# Fitting a nanobody to a BlaI/MecI/CopY family regulator

The chemical problem at this site is that charged and nonpolar groups sit side by side. Aspartate, glutamate, lysine and arginine are scattered among proline, alanine, valine and leucine, across helices, strands and loops. A binder has to cover the greasy patches while compensating any charges it shields from water.

The target is a BlaI/MecI/CopY family transcriptional regulator: MARRRTHGLTDAELRLMEVLWRDGPAKVSDVVDALPPPALSYSSVLTTLRILERKGYVAHEQLDRAYLYRAVVAREAAAETAVGHLVNRFFSDSPVELALQLVERDRPSEDELQRLRALIERYEEDAS

The starting binder is a 119-residue nanobody (VHH): EVQLVESGGGVVQPGGSLRLSCAASGSTFNIRAMAWYRQAPGKQRELVALITGVGTTYSADSVKGRFTISRVNAKDTVYLQMNSLRPEDTALYYCYMDPFVDGLAREYWGQGTLVTVSS

This is the structural model for those sequences.
């Protein structure tokens, strides 16, 4: 496979992925119509979809004279890639350091703290 | 885990009608694109019709005006109404659910239901 995810997604690329993750497979014209403002032209959307395909985030299937584009990377997987890059570049490959900085910067709600506690407890039990 | 169960295939004369059904179990059906593919002997599997979670439909030109895909989310079921059937529609018809929303999900295919159009 020559395609690989060698770059993070630009804002325009992510906007198109959000349409595909939300709506499913689509023709270029349907992506154009579903994009929230600011609008992009048909040619810009087509070009961006081709870039996403080269990066390995979308694929197309031919239906007669048109292509249906679909995501082939889930939102969660794309997020994991972005977080991994961030952790590697700025946090010495320590996801815990990123988590600590986020918690200290943006104090979690009580519900979020309970979720964090439950997660920590689960991992401590598994590590035993 | 998702399981797709097709039904409604059979033998029919040219010009006849069939309605295929595909019941999904074990997943959130209503947000996923659903499709029907078909494979005739010796040919590659081809997309026949697709319906998105938001209700947009796409169909191959060869079946436009004759086949209609629809979904009933309350029943977790997708349908293919097949009218004016022709011998070239003879194939094994597969239900498909797009798994891309869940990054760890595999492709979900039914086992197929056979449609035979012959006099």
């Amino acid at each position: 496979m020559a395609r690989r995810r060698t770059h993070g997604l630009t804002d325009a690329e992510l906007r198109l992925m959000e349409v595909l993750w939300r709506d499913g497979p689509a023709k270029v014209s349907d992506v154009v119509d579903a994009l929230p403002p600011p609008a992009l032209s048909y040619s810009s959307v087509l070009t961006t979809l081709r870039i996403l395909e080269r990066k390995g985030y979308v694929a197309h299937e031919q239906l007669d004279r048109a292509y249906l584009y679909r995501a082939v990377v889930a939102r969660e997987a794309a997020a994991e890639t972005a977080v991994g890059h961030l952790v590697n570049r700025f946090f010495s490959d320590s996801p815990v350091e990123l988590a600590l900085q986020l918690v200290e910067r943006d104090r979690p709600s009580e519900d979020e703290l309970q979720r964090l506690r439950a997660l920590i407890e689960r991992y401590e039990e598994d590590a035993s | 885990e998702v399981q797709l169960v097709e039904s409604g295939g059979g033998v029919v004369q040219p010009g006849g009608s069939l309605r295929l059904s595909c019941a999904a179990s074990g997943s959130t059906f209503n947000i996923r694109a659903m499709a029907w593919y078909r494979q005739a002997p010796g040919k590659q599997r081809e997309l026949v019709a697709l319906i998105t979670g938001v209700g947009t439909t796409y169909s191959a030109d060869s079946v436009k005006g004759r086949f209609t895909i629809s979904r009933v989310n309350a029943k977790d079921t997708v349908y293919l109404q097949m009218n004016s059937l022709r011998p070239e529609d003879t194939a094994l018809y597969y239900c498909y659910m797009d798994p891309f929303v869940d990054g760890l999900a595999r492709e979900y295919w039914g086992q197929g239901t056979l449609v035979t159009v012959s006099s």

All structures and binding changes here come from computation, and none is confirmed by experiment. Numbering is sequential along each chain and follows no antibody scheme. Each variant is made from, and compared with, the baseline, meaning the best design so far.

## The CDR2 edge and the base of CDR3

With p.Ser59Leu, predicted affinity is essentially unchanged. The binder's Ser59, in CDR2, only grazes target Leu63 and Asp64, and leucine gets no closer. Extra hydrophobic surface presumably has nothing to bury itself against here, so serine stays.

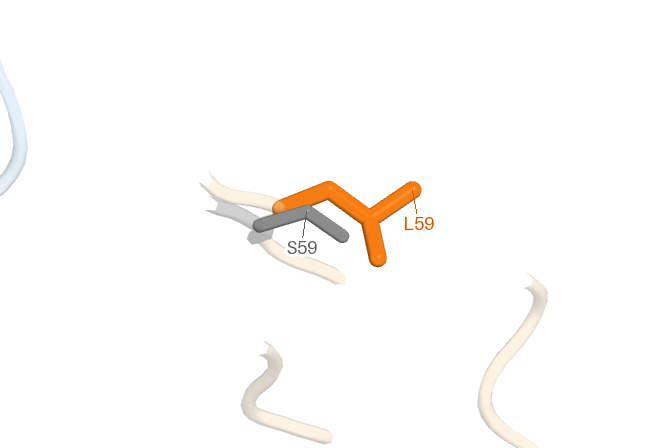
Close-up of p.Ser59Leu, with the old side chain gray and the new one orange; target residues, blue in these views, are too distant to be drawn here. Throughout, dashed lines are the polar contacts of just the one model drawn; the text follows the consensus of the predictions, so the two can differ.

The p.Asp98Leu variant is a better predicted binder. In CDR3, Asp98 forms a salt bridge with target Arg70, whereas leucine rests against target Glu61. The binder's Pro99 now leans on Arg70, while its Tyr37 and Leu47 stop packing on Glu61. A salt bridge is not automatically a net gain: a carboxylate is costly to desolvate, and this one may also lie uncomfortably near Glu61. Leu98 joins the baseline.

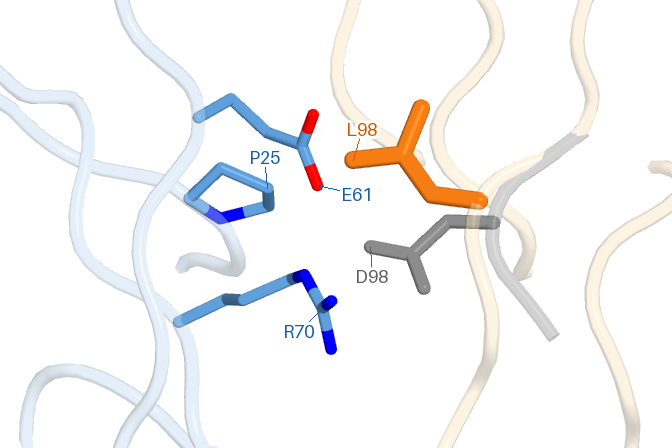
The p.Asp98Leu edit with target Pro25, Glu61 and Arg70, the old binder overlaid on the new pose.

## CDR2 and the target surface from Asp23 to Asp30

For p.Val54Trp, the modelled interaction gets much weaker. The binder's Val54 sits against target Asp23, but with tryptophan there is no reliable pose to inspect. The indole may simply be too large for this spot. Valine is kept.

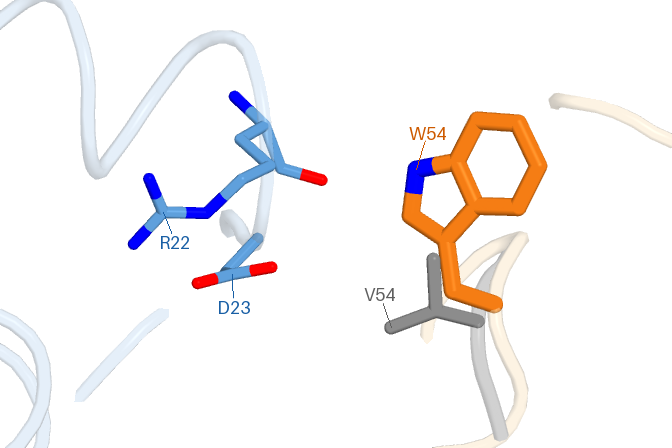
The p.Val54Trp edit beside target Arg22 and Asp23.

The edit p.Tyr58Phe is predicted to be very harmful. The binder's Tyr58 lies against target Lys27, Asp30 and Leu68 and hydrogen-bonds to Asp30. Phenylalanine keeps Lys27 and Leu68 but loses Asp30 entirely. A close approach of like charges, binder Lys64 to target Lys27, also disappears, evidently without making up the loss. In this baseline, the hydroxyl's link to Asp30 seems important, and tyrosine stays.

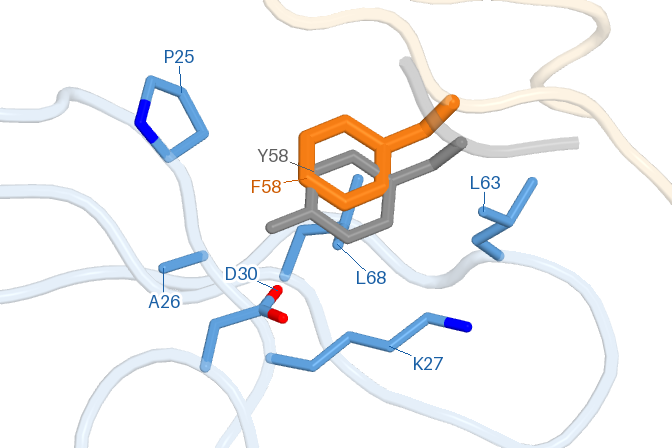
The p.Tyr58Phe edit among target Pro25, Lys27, Asp30, Leu63 and Leu68.

With p.Tyr58Gln, predicted affinity decreases sharply. Glutamine preserves a hydrogen bond to target Asp30 and contact with Leu68, but gives up the packing on Lys27 and Asp30. The binder's Thr52 picks up target Gly24. The hydrogen bond alone is apparently not enough without the ring's broad surface, and the edit is dropped.

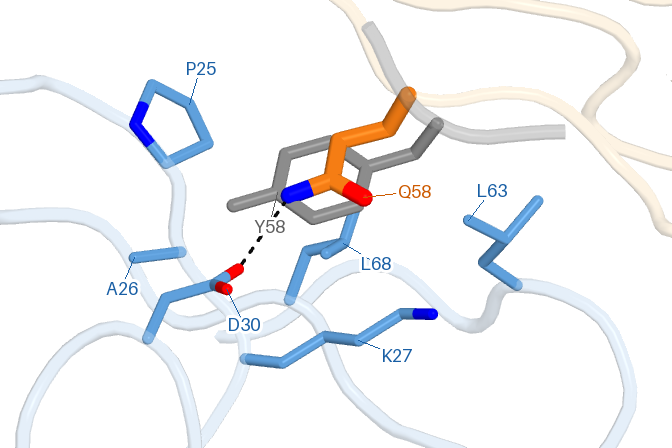
The p.Tyr58Gln edit with target Lys27, Asp30, Leu68 and their neighbors.

The modelled interaction gets stronger with p.Thr56Lys. The binder's Thr56 has no consistent partner, while the longer, positive lysine reaches target Asp30 and forms a salt bridge. That plausibly outweighs the loss of a backbone hydrogen bond between binder Asp102 and target Val72. The baseline now carries Lys56 as well as Leu98.

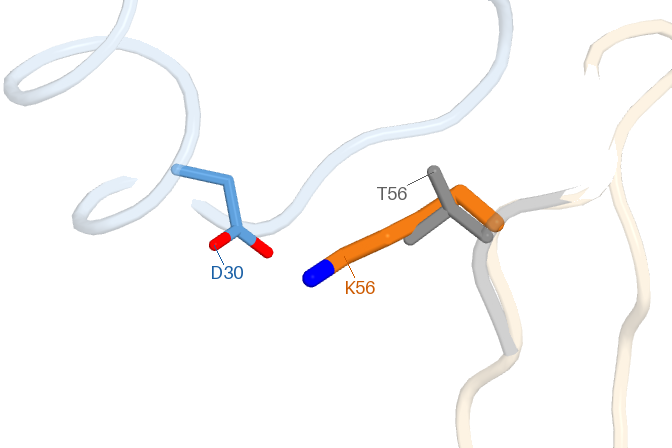
The p.Thr56Lys edit and target Asp30.

## Side chains facing Glu61, Arg70 and Asp30

The p.Leu98Phe variant is a poorer predicted binder. Phenylalanine keeps leucine's contact with target Glu61 and adds Arg70, but the binder's Leu50 comes off target Leu68. The rigid ring may disturb the fit nearby, although the contacts alone don't settle this. Leucine remains.

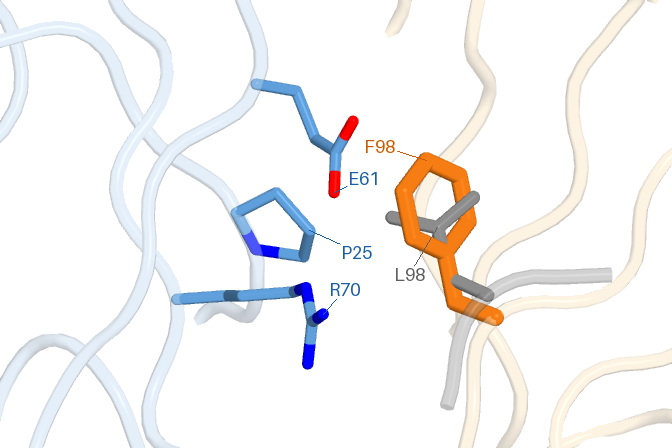
The p.Leu98Phe edit with target Pro25, Glu61 and Arg70.

Predicted affinity decreases steeply with p.Lys56Asp. The salt bridge to target Asp30 is gone, and the aspartate merely brushes target Asp23. The binder's Tyr58 gains a hydrogen bond to the backbone of target Pro25, which does not rescue the variant. An acid is probably a poor match for a region flanked by target carboxylates, so lysine is retained.

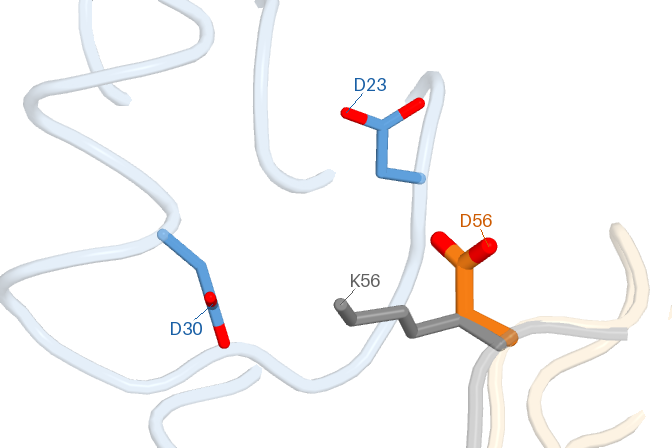
The p.Lys56Asp edit with target Asp23 and Asp30.

The reversion p.Leu98Asp is predicted to be harmful. Aspartate trades leucine's packing on target Glu61 for contact with Pro25 and the original salt bridge to Arg70. Binder Tyr37 and Leu47 return to Glu61, and binder Phe100 meets target Ala71. Meanwhile the binder's Leu50, Thr52 and Pro99 lose target Leu68, Pro25 and Arg70, respectively. Leucine thus beats aspartate with or without Lys56, and it stays.

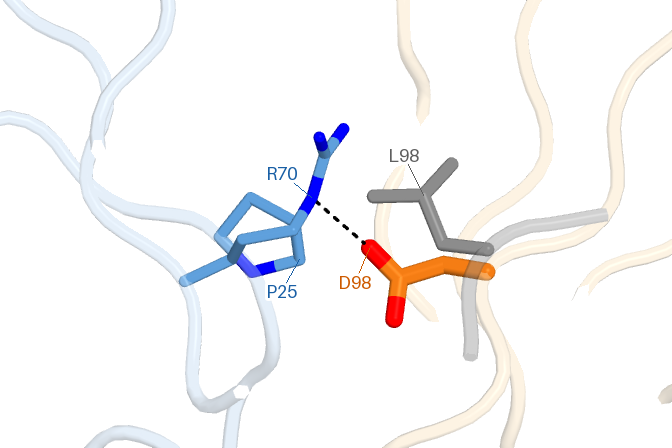
The p.Leu98Asp edit near target Pro25 and Arg70, the old binder overlaid on the new pose.

Next, p.Tyr58Glu gives a much poorer predicted binder. Glutamate still touches target Lys27 and Leu68 and even forms a salt bridge with Lys27. However, it loses Ala26 and replaces tyrosine's hydrogen bond to Asp30 with a close approach of negative charges. Repulsion and the missing ring likely cost more than the ion pair returns. The baseline keeps tyrosine.

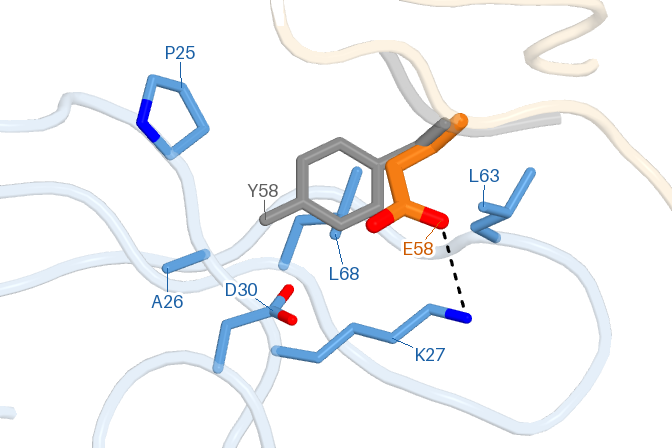
The p.Tyr58Glu edit among target Ala26, Lys27, Asp30 and Leu68.

## CDR1, CDR3 and the target segment from Arg70 to Ala74

With p.Arg32Gln, predicted affinity increases. Arg32, in the binder's CDR1, has no stable target contact, whereas glutamine hydrogen-bonds to the backbone of target Ala71. The pose shifts too: binder Tyr58 reaches target Leu63, binder Tyr96 hydrogen-bonds to target Glu61, and binder Leu98 takes over from Pro99 against target Arg70. The binder's Leu50 leaves target Leu68. A shorter, neutral amide may seat better near Arg70 than another positive charge, though the gain could come from the whole rearrangement. Gln32 enters the baseline.

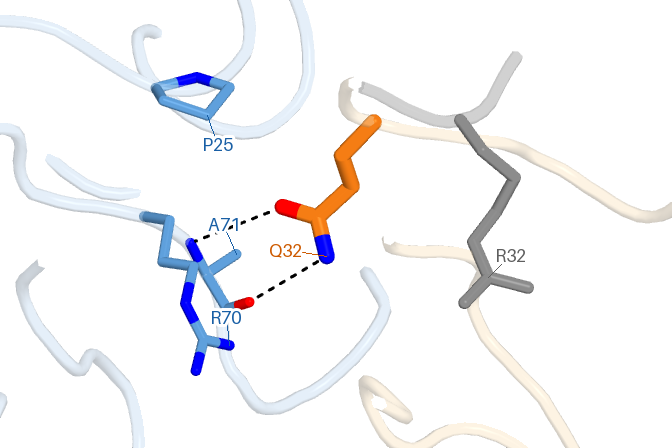
The p.Arg32Gln edit with target Pro25, Arg70 and Ala71, the old binder overlaid on the new pose.

The modelled interaction gets weaker with p.Phe100Leu. In CDR3, Phe100 covers target Ala71, Val73 and Ala74, while leucine finds no lasting contact. Binder Pro99 returns to target Arg70, but the binder's Gln32, Tyr58 and Tyr96 lose their links to target Ala71, Leu63 and Glu61, respectively. This suggests that the ring helps hold the shifted pose, and it is kept.

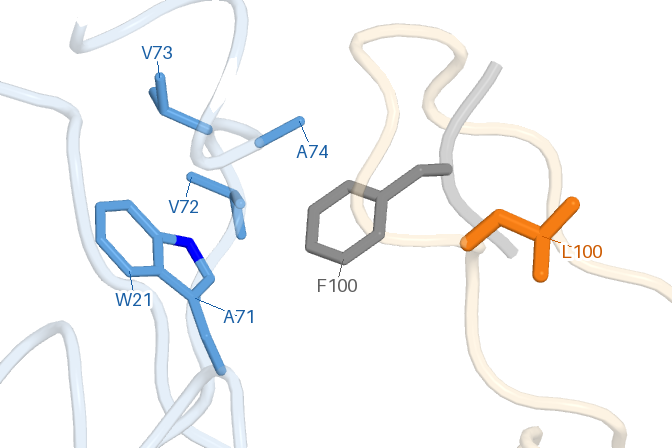
The p.Phe100Leu edit beside target Trp21 and the stretch from Ala71 to Ala74.

## The CDR2 tip

The edit p.Val54Pro is predicted to be harmless, with no clear benefit. Proline packs on target Asp23 just as valine does. Set beside the tryptophan result, this suggests that compact side chains suit the position. Valine stays in the baseline.

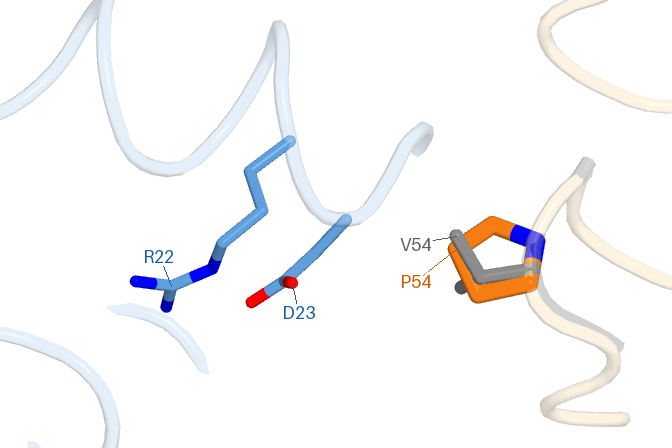
The p.Val54Pro edit beside target Arg22 and Asp23.

For p.Thr52Phe, predicted affinity decreases dramatically. The binder's Thr52 nestles against target Pro25, and the phenylalanine variant has no trustworthy docked arrangement. Crowding of a close-fitting contact is a reasonable guess, but there is no dependable structure to check it against. Threonine is retained.

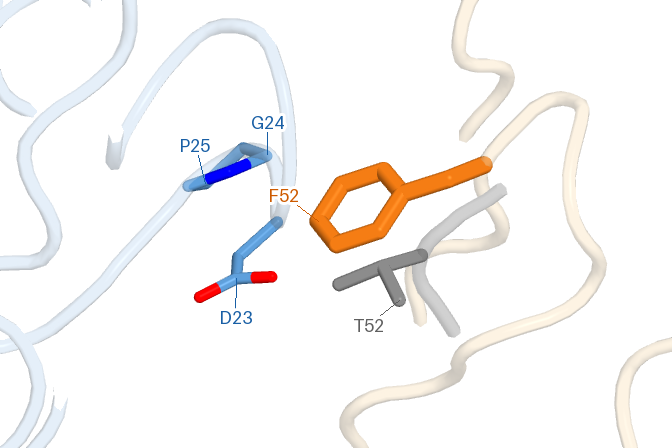
The p.Thr52Phe edit next to target Asp23, Gly24 and Pro25.

## Hydrophobic contacts in CDR3 and CDR2

The p.Phe100Val variant is a poorer predicted binder. Valine only skims target Ala71, Val73 and Ala74, which phenylalanine covers. Binder Leu98 gains target Glu61, but binder Gln32 loses target Ala71, binder Tyr58 loses target Leu63, and the backbone hydrogen bond from binder Gly103 to target Ala74 breaks. Valine looks too short to span the patch, so Phe100 stays.

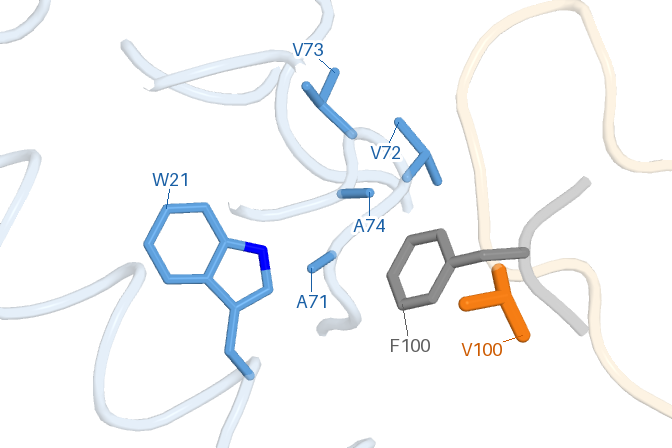
The p.Phe100Val edit with target Ala71, Val73 and Ala74.

Made on the current baseline, p.Tyr58Phe leaves predicted affinity about where it is. Phenylalanine loses the hydrogen bonds to target Asp30 and the Pro25 backbone, along with the packing on Asp30, but still lies against Lys27, Leu63 and Leu68. The same edit is predicted to be very harmful before Lys56 and Gln32 are present. Perhaps the ring's added contact with Leu63 makes the hydroxyl less necessary, but no variant separates the effects of those two edits on this position. Tyrosine remains.

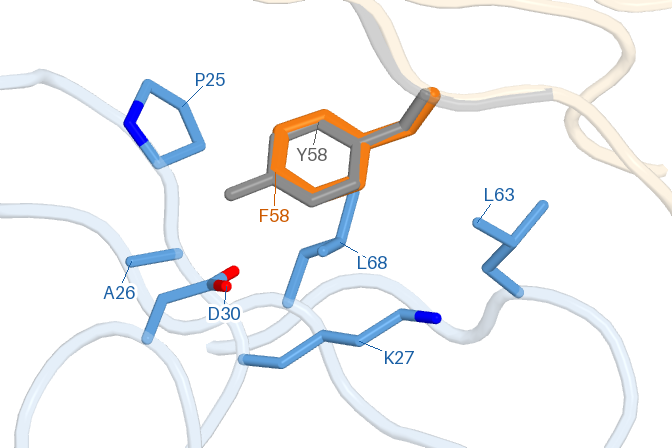
The p.Tyr58Phe edit on this baseline, with target Pro25, Lys27, Asp30, Leu63 and Leu68.

The edit p.Phe100Ile is predicted to be harmful. Isoleucine holds on to target Ala71 and Ala74 but misses Val73, which binder Leu104 also loses. Again, binder Gln32 and Tyr58 let go of target Ala71 and Leu63. Leucine, valine and isoleucine all fall short, so the size and flat shape of phenylalanine seem to matter beyond hydrophobicity. The baseline is unchanged.

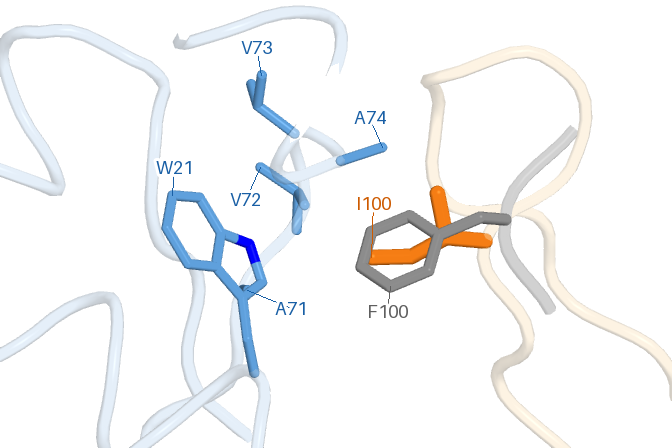
The p.Phe100Ile edit with target Ala71, Val73 and Ala74.

With p.Leu104Tyr, the modelled interaction is about as strong as before. Both side chains at this CDR3 position rest on target Val73, and the larger ring finds no additional partner. Leucine stays.

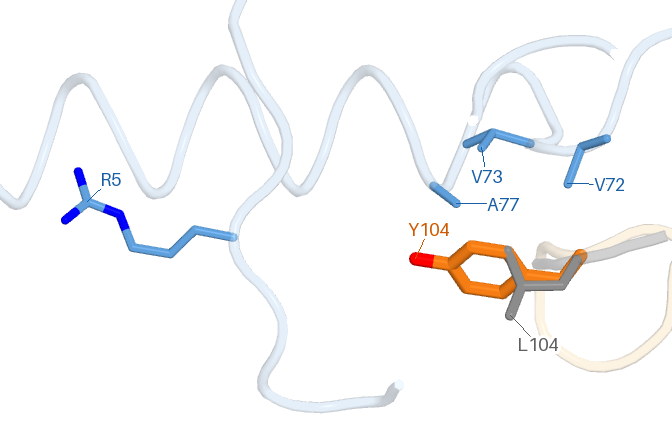
The p.Leu104Tyr edit with target Arg5, Val72, Val73 and Ala77.

## What this target wants from a binder

The best design overall is p.Arg32Gln + p.Thr56Lys + p.Asp98Leu, a much better predicted binder than the start, with a confidently modelled interface.

Its sequence is: EVQLVESGGGVVQPGGSLRLSCAASGSTFNIQAMAWYRQAPGKQRELVALITGVGKTYSADSVKGRFTISRVNAKDTVYLQMNSLRPEDTALYYCYMLPFVDGLAREYWGQGTLVTVSS

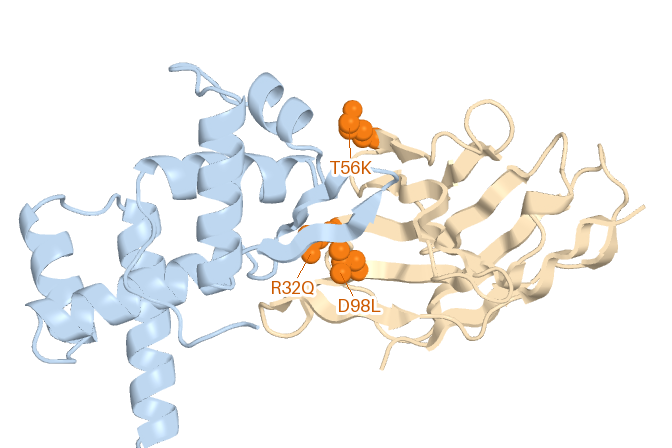
The whole final complex, with the target pale blue, the binder pale orange and the side chains that differ from the start as orange spheres.

The predictions favor an aromatic side chain at each of two binder positions. Tyr58 spans target Lys27, Leu63 and Leu68 and hydrogen-bonds to Asp30 and the Pro25 backbone. Phenylalanine matches it only in the later baseline, so tyrosine is the safer choice. Phe100 covers target Ala71, Val73 and Ala74, while nearby binder Gly103 and Ala105 make backbone hydrogen bonds to target Ala74 and Val72.

Around these rings, the predictions favor glutamine at binder position 32 for the target's Ala71 backbone, and leucine at 98 against target Arg70, which pairs with binder Glu107. They also favor lysine at 56 near target Asp30, although that salt bridge is not among the final model's contacts. Binder positions 52 and 54 seem to need compact side chains against target Pro25 and Asp23, while 59 and 104 tolerate the substitutions tried without gaining from them.

On the binder, the predictions argue against bulky aromatics at 52 and 54, phenylalanine at 98, acids at 56, 58 and 98, glutamine at 58, and smaller aliphatic side chains at 100. A new salt bridge does not by itself promise higher predicted affinity here, since the neighboring charges and the packing it displaces appear to count as well.